The target is the phage protein Gp138 N-terminal domain-containing protein from Peptoniphilaceae.

Target sequence: MREQANRHANNFFEDFKKNIAGETNVCKMAKVVKFYPETMKVDVMPLPSEDNSMIINVPVATVRSKDFLIYYPLEADDIVILIFADNDTDNILLGEDSIETERGHDISDCICIGGITLLNDSLEVEEKDALVMQNISNTASITIKKDGDIKIKAKNFKVEAERIDLN

Starting minibinder: DEILIIEIRNFPDSSDIDQLITVEIGGLAVAFYVSKGKLKPADRYNSLSPKTSKKLRKKAVKLFKKNGIFSDLEFDFDFDD

Backbone model:
């Protein structure tokens, strides 16, 4: 009697802990369904898809400050990371310093970070020991080398400026 | 009650997801997605409680079946919460 009651109590606590962990969203990997560059939003399917539901209108984190942006698009089937906020993000994403609801670690309060190079992906990086911005096929690149050289490789190169100074 | 399709998103470039469909019933919206011939619930978007969303999804599925909407899809819902 007492031993069986202790086993039921222990099973309850283990089940309770498991349920809390399963309902607390922290981080998920996901597949891009569609990217919306006008709003920097993405529709994603968290993985594995059989255990998850599609999430829409997820904000995409970029390298951004007040006056600067590094932009590149996500594409369908790209693999990304979802980070789930501690609290409701609705007002914060509007630029307000407040929390509207009691949501916590909620599936709807995520930010997308991506894209991830998969383990079986091959990369052709223009210069492995440099800072490089390039397309994946490596037909266009801007390279800043450690020695101070800058290399530009492109099919076509267009410059729009009021003034260009060449020495 | 009346069911209205208020949004359709098509995903021709996705390998796995074909569509997202948002329906409205009595002024409340729920969404579904189509994958591999199955109609599945999308996550709650409009701050509806999980209980309200589940109830509304059940109502939507009944209306889909009654009106022959999406009859070519398998409805893949788990309502045992």
């Amino acid at each position: 009697m007492r031993e069986q009651a202790n086993r039921h109590a222990n099973n309850f606590f283990e089940d309770f802990k498991k349920n809390i962990a399963g309902e607390t969203n922290v981080c998920k990997m996901a597949k891009v369904v569609k990217f919306y560059p006008e709003t920097m939003k993405v529709d994603v399917m968290p993985l594995p898809s059989e255990d998850n539901s599609m999430i829409i209108n997820v904000p995409v984190a970029t390298v951004r400050s007040k006056d600067f942006l590094i932009y590149y698009p996500l594409e369908a089937d790209d693999i990304v990371i979802l980070i789930f906020a501690d609290n409701d993000t609705d007002n914060i994403l509007l630029g307000e310093d407040s929390i509207e609801t009691e949501r916590g670690h909620d599936i709807s309060d995520c930010i997308c970070i991506g894209g991830i190079t998969l383990l079986n992906d091959s990369l052709e990086v223009e210069e492995k020991d440099a800072l490089v911005m390039q397309n994946i096929s490596n037909t266009a690149s801007i390279t800043i080398k450690k020695d101070g050289d800058i290399k530009i490789k492109a099919k076509n190169f267009k410059v729009e400026a009021e003034r260009i100074d060449l020495n | 009650d009346e069911i209205l399709i208020i949004e359709i998103r098509n995903f021709p470039d996705s390998s796995d997801i074909d569509q997202l469909i948002t329906v409205e019933i009595g002024g409340l919206a729920v969404a579904f997605y189509v994958s591999k011939g199955k109609l599945k619930p999308a996550d709650r978007y409009n701050s509806l409680s999980p209980k309200t969303s589940k109830k509304l999804r059940k109502k939507a599925v009944k209306l889909f079946k009654k009106n022959g909407i999406f009859s070519d899809l398998e409805f893949d819902f788990d309502f045992d919460d």

All structures and outcomes here are computed predictions, and none has been measured in the lab.

## Mutant 1

F11Y, D13G, S14D and Y33H together make the modelled interaction much weaker. In the starting design, binder Phe11 lies against target Val33, Lys34 and Met54, and binder Tyr33 against target Met45, Ser53 and Met54. Binder positions 13 and 14 only graze the surface near target Asp77. The mutant has no reliable pose, so the cause is unclear, and the starting design remains the baseline.

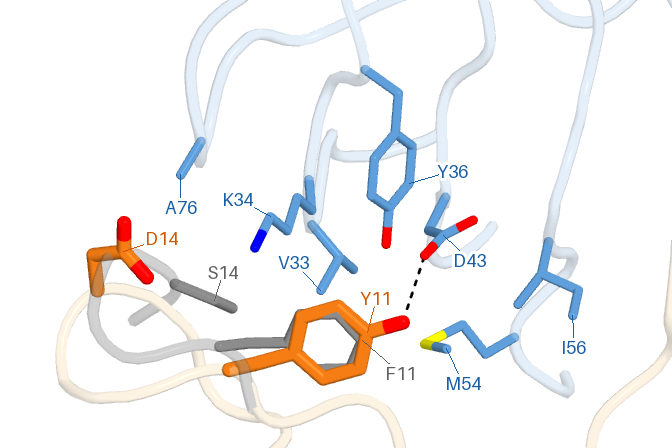
F11Y and S14D near target Val33, Lys34 and Met54, with old side chains gray, new ones orange and target residues blue. Dashes in these pictures mark polar contacts in a single prediction; only those that persist from model to model count as bonds in the text.

## Mutant 2

The single loop mutation Y45N strengthens the modelled interaction. Binder Tyr45 rested on target Ile56 and Asn57. Asn45 pairs its backbone with Ile56, touches Asn57 and Val58, and hydrogen-bonds to the target's Cys110 backbone. Nearby, binder Asp43 gains a backbone bond to Ile56, and binder Asn46 bonds to target Asp90 and Ser108. The smaller, polar side chain probably lets the whole loop settle closer. This becomes the baseline.

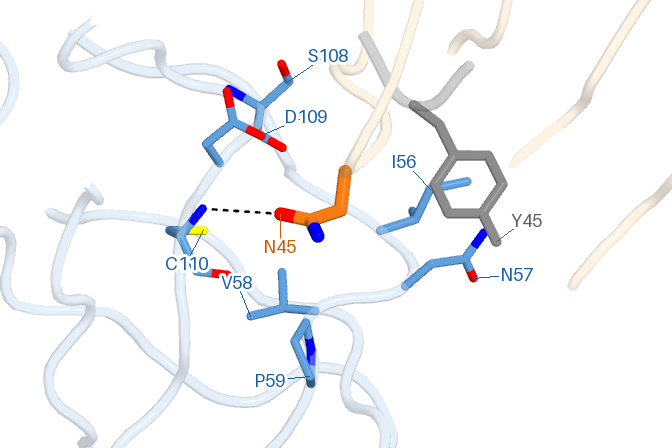
Y45N near target Ile56, Asn57 and Cys110, with the old binder laid onto the new pose.

## Mutant 3

With L20R, Y33R, A42G and N45V, the modelled interaction weakens sharply. No dependable pose emerges, so any explanation is tentative. Arginines replace binder residues that lay against the target's hydrophobic Met45, Met54 and Ile56, and valine lacks the hydrogen-bonding amide of binder Asn45. None of these mutations is kept.

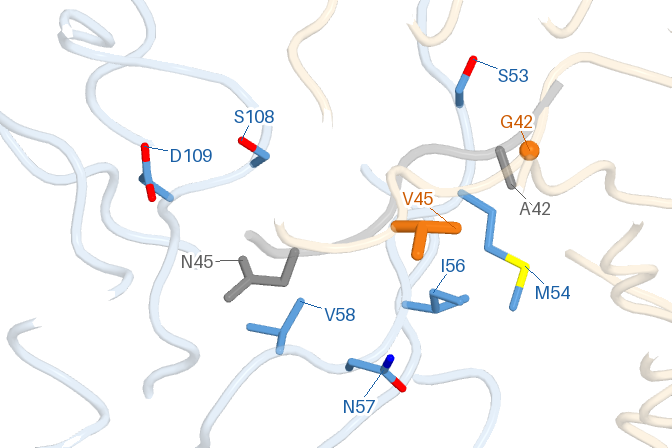
N45V and A42G near target Met54, Ile56 and Asn57, laid onto the earlier design's pose.

## Mutant 4

S15D, P41L, N46Y and S47E give a weaker modelled interaction and are dropped. Binder Ser15 hydrogen-bonded to target Asp77, where Asp15 now brings like charges together. Leu41 loses proline's backbone bond to target Ser53. Tyr46 gives up asparagine's bonds to target Thr89, Asp90 and Ser108, and Glu47 finds no steady partner. Any of these could contribute.

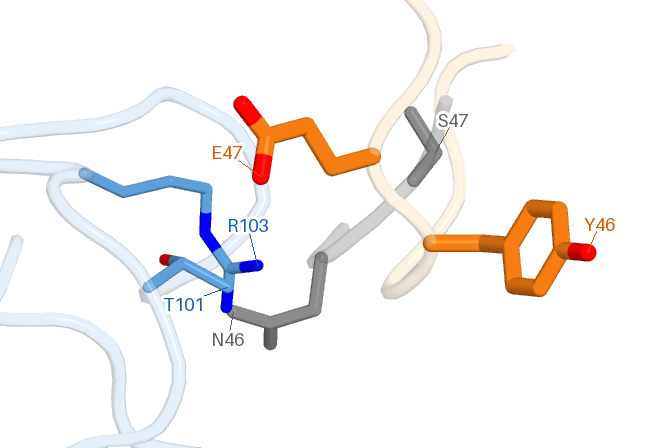
N46Y and S47E near target Thr101 and Arg103, with the old binder laid onto the new pose.

## Mutant 5

Combining D16A, R44W and N45Y leaves the modelled interaction far weaker. Binder Ala16 trades a salt bridge with target Lys31 for contact with target Met45, while Trp44 touches target Ile56 as arginine did. Tyr45 reaches target Pro59 and Leu93, but the Cys110 bond disappears, along with binder Asn46's bonds to Asp90 and Ser108. This echoes mutant 2 in reverse, suggesting that the polar network matters more than added bulk. The baseline stands.

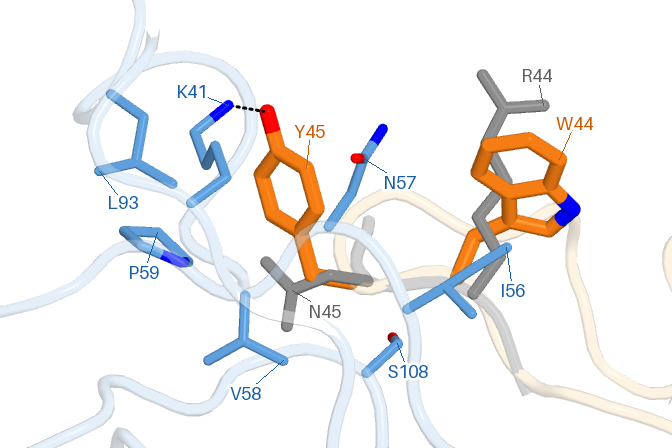
N45Y and R44W near target Ile56, Pro59 and Leu93.

## Mutant 6

The modelled interaction is much weaker with F11Y, Y33F, P41L and R44L. Binder Tyr11 adds a hydrogen bond to target Asp43, Phe33 loses touch with target Ser53, and both leucines keep their predecessors' contacts. Elsewhere, binder Asn45 and Asn46 lose their bonds to target Cys110 and Asp90. A disturbed loop may outweigh the new bond, and the set is discarded.

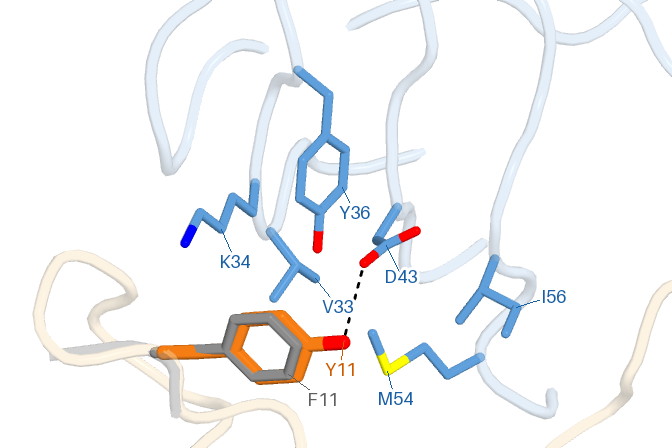
F11Y near target Val33, Lys34, Asp43 and Met54.

## Mutant 7

On its own, Y33F weakens the modelled interaction and is set aside. This binder strand residue loses only its hydroxyl, and the ring still meets target Met45, Ser53 and Met54. The contacts do not explain the drop.

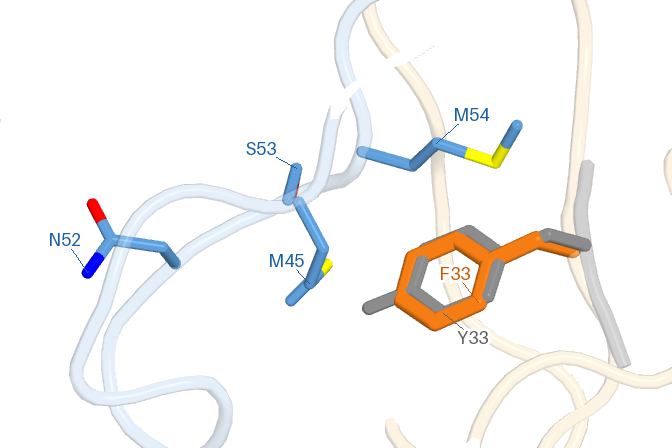
Y33F beside target Met45, Asn52, Ser53 and Met54.

## Mutant 8

F11Y, A31H and K40R make the modelled interaction stronger. Binder Tyr11 keeps its ring contacts and again bonds to target Asp43. Two strand positions that had no steady partner now engage: His31 touches target Ile56, and Arg40 bonds to the backbone of target Ser49 and Asn52, a role suited to its broad guanidinium group. Binder Asn45 also gains a bond to the target's Asp109 backbone. The credit cannot be divided, and all three mutations enter the baseline.

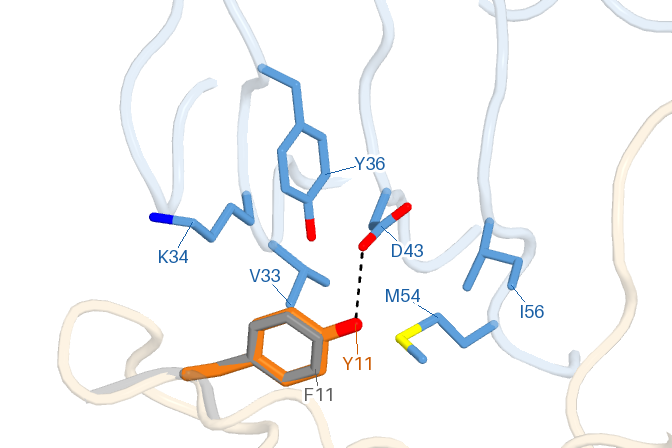
F11Y with target Val33, Tyr36, Asp43 and Met54.

## Mutant 9

After D13E, D16L, R44E and D81N, the modelled interaction is essentially unchanged. Binder Leu16 exchanges the salt bridge to target Lys31 for nonpolar contact with Lys31 and Met45. Glu44 stays on target Ile56 and adds a hydrogen bond to Asn57. Binder positions 13 and 81 remain peripheral. Gains and losses may cancel, and mutant 8 stays the baseline.

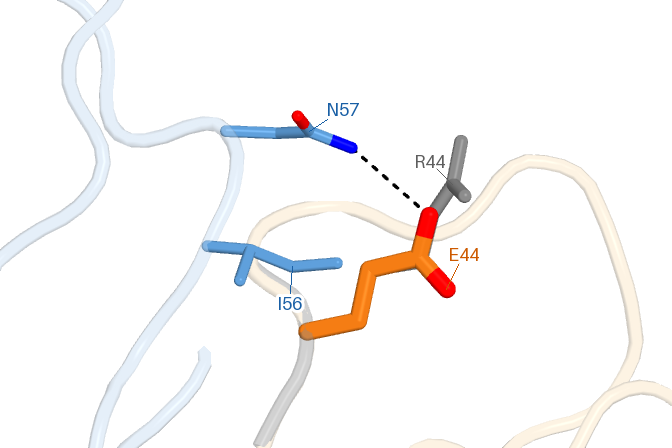
R44E beside target Ile56 and Asn57.

## Mutant 10

D16L, Y33F, D43Y and R44E yield a stronger modelled interaction and a new baseline. Binder Leu16 and Glu44 behave much as in mutant 9, and Phe33 keeps its neighbours. Binder Tyr43 retains the backbone bonds to target Met54 and Ile56 while laying its ring against Ser53 and Ile107. Since D16L and R44E belonged to a neutral set, and Y33F alone was unfavorable, D43Y is a plausible source of the gain, though it is never tested alone.

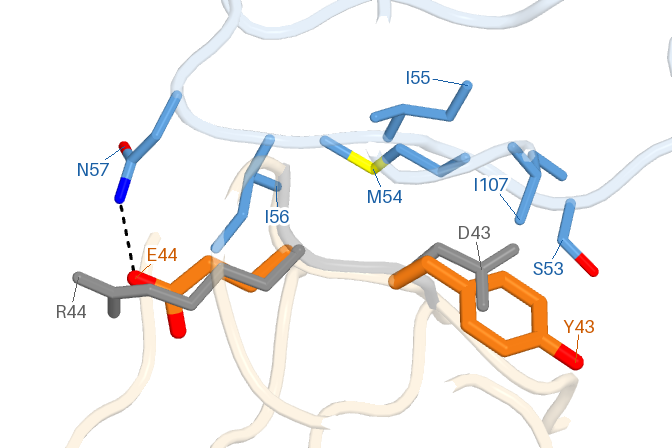
D43Y and R44E near target Ser53, Ile56, Asn57 and Ile107.

## Mutant 11

R40H, Y43P, N45Y and N46T greatly weaken the modelled interaction. Binder His40 and Thr46 lose all steady target contact. Pro43, which has no backbone NH to donate, forfeits the pairing with target Met54 and Ile56. Tyr45 bonds to the Met54 backbone instead of Ile56, Asp109 and Cys110. The loss of so much hydrogen bonding likely explains the result, and nothing is carried forward.

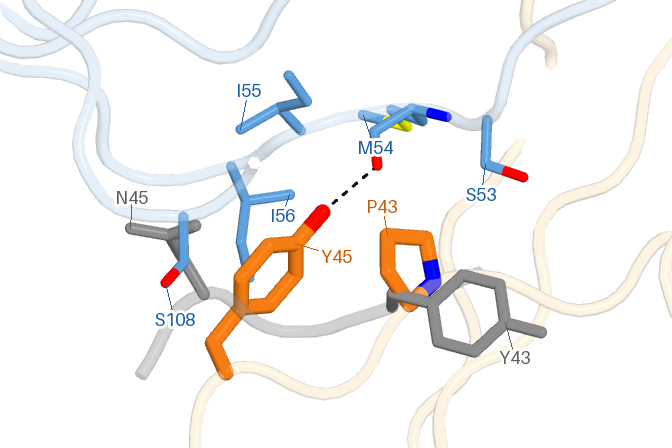
N45Y and Y43P near target Met54, Ile56 and Ser108, with the old binder laid onto the new pose.

## Mutant 12

Under S14R, S15N, A42E and Y43F, the modelled interaction becomes far weaker, so the baseline holds. Binder Ser14 and Ala42 sat against target Val33 and Met54, nonpolar spots that may not accommodate long, charged side chains. Binder Ser15 bonded to target Lys31 and Asp77. Without a trustworthy pose, neither these changes nor the hydroxyl lost at position 43 can be singled out.

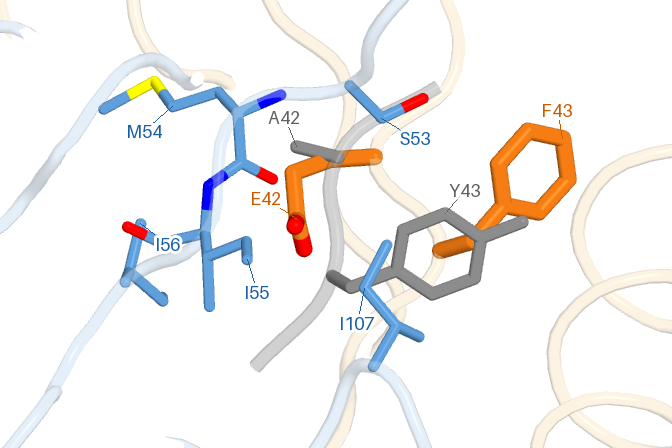
Y43F and A42E near target Ser53, Met54 and Ile107, laid onto the earlier design's pose.

## Mutant 13

F79Y leaves the modelled interaction about where it was and is not adopted. Binder Phe79, near the chain's end, had no steady partner, and tyrosine merely brushes target Glu50. A salt bridge appears between binder Lys36 and Glu50, without evident benefit.

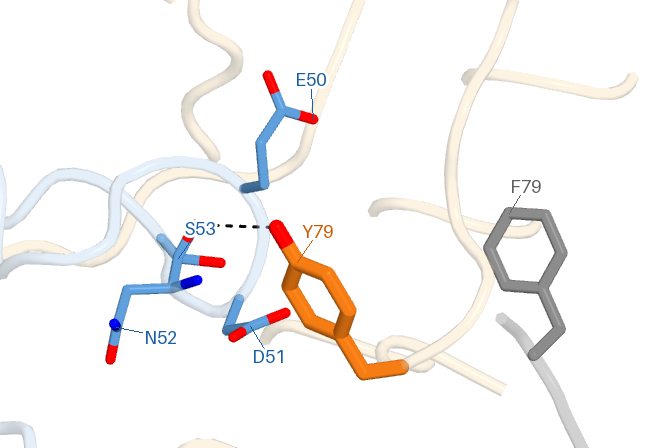
F79Y near target Glu50 and Asp51, with the old binder laid onto the new pose.

## Mutant 14

The modelled interaction grows stronger with N10D, D13E, I17V and R57Q, and all four join the baseline. Binder Val17 keeps isoleucine's contacts with target Val33 and Met45 and adds Met54. Binder positions 10, 13 and 57 make little or no contact before or after. Elsewhere, binder Leu16 reaches target Ser49 and binder Pro50 meets Ser108, while Tyr43 leaves Ile107. A subtle reseating is possible, but the contacts point to no clear cause.

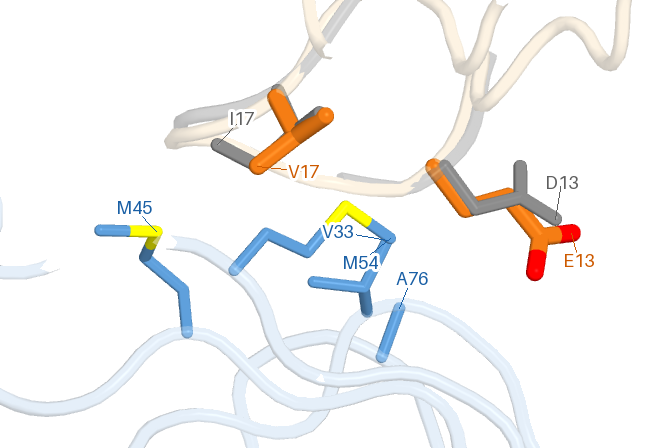
I17V and D13E near target Val33, Met45, Met54 and Ala76.

## Mutant 15

Y11L, P41I, Y43F and N45M produce a much weaker modelled interaction, with no credible pose, and are discarded. All four binder positions had hydrogen-bonded to the target. Leu11 cannot supply the hydroxyl that met target Asp43, and Met45 lacks the amide suited to the target backbone at Asp109 and Cys110. These are plausible causes, though the mutant cannot separate them.

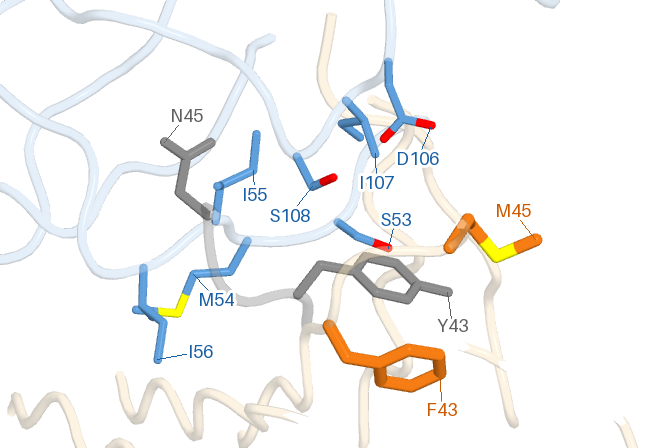
N45M and Y43F near target Met54, Ile56 and Ser108, laid onto the earlier design's pose.

## Mutant 16

F33Y, R40K, Y43G and N45P weaken the modelled interaction. Binder Tyr33 gains a bond to the target's Asn52 backbone, but Lys40 loses arginine's hold on target Ser49, Glu50 and Asn52. Gly43 preserves the backbone pairing while giving up contact with Ser53. Pro45 still touches the target but loses the bonds to Ile56, Asp109 and Cys110. The losses apparently outweigh the gain, and the baseline is retained.

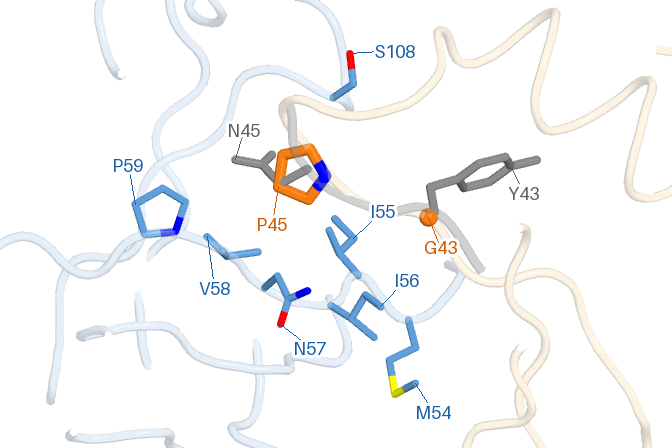
N45P and Y43G near target Met54, Ile56, Val58 and Ser108.

## The final design

Mutant 14 is the best overall, with a confidently modelled interface and a predicted interaction far stronger than the starting design's. It carries N10D, F11Y, D13E, D16L, I17V, A31H, Y33F, K40R, D43Y, R44E, Y45N and R57Q.

Final sequence: DEILIIEIRDYPESSLVDQLITVEIGGLAVHFFVSKGKLRPAYENNSLSPKTSKKLQKKAVKLFKKNGIFSDLEFDFDFDD

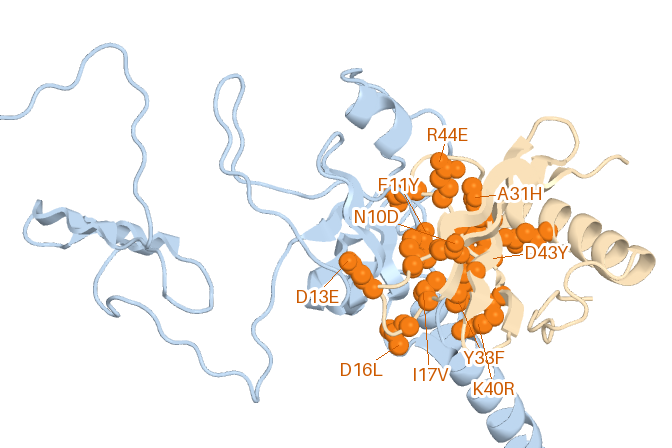
The whole final complex, with the target pale blue, the binder pale orange and side chains that differ from the start as orange spheres.

## What the target wants

The predictions favor a binder loop that pairs its backbone with target Met54 and Ile56, through binder positions 43 and 45. Asparagine at 45 has the clearest support, being the only improvement isolated by a single mutation. It bonds to the target's Asp109 and Cys110 backbone, while binder Asn46 engages Thr89, Asp90 and Ser108.

They also favor nonpolar cover for target Val33, Met45 and Met54, supplied by aromatic rings at binder 11 and 33, aliphatic side chains at 16 and 17, and a small one at 42. Position 33 takes either ring, although tyrosine does better in the only direct comparison.

Around this patch, the favored binder residues, supported only in combinations, are Tyr11 for target Asp43, Ser15 for Lys31 and Asp77, His31 for Ile56, Arg40 for the backbone around Glu50, Pro41 and Tyr43 for Ser53, and Glu44 for Asn57.

The mutants that fare poorly suggest avoiding proline at binder 43 or 45, bulky or hydrophobic replacements for Asn45 and Asn46, charged side chains at 20, 33 or 42, and an acid at 15 facing target Asp77.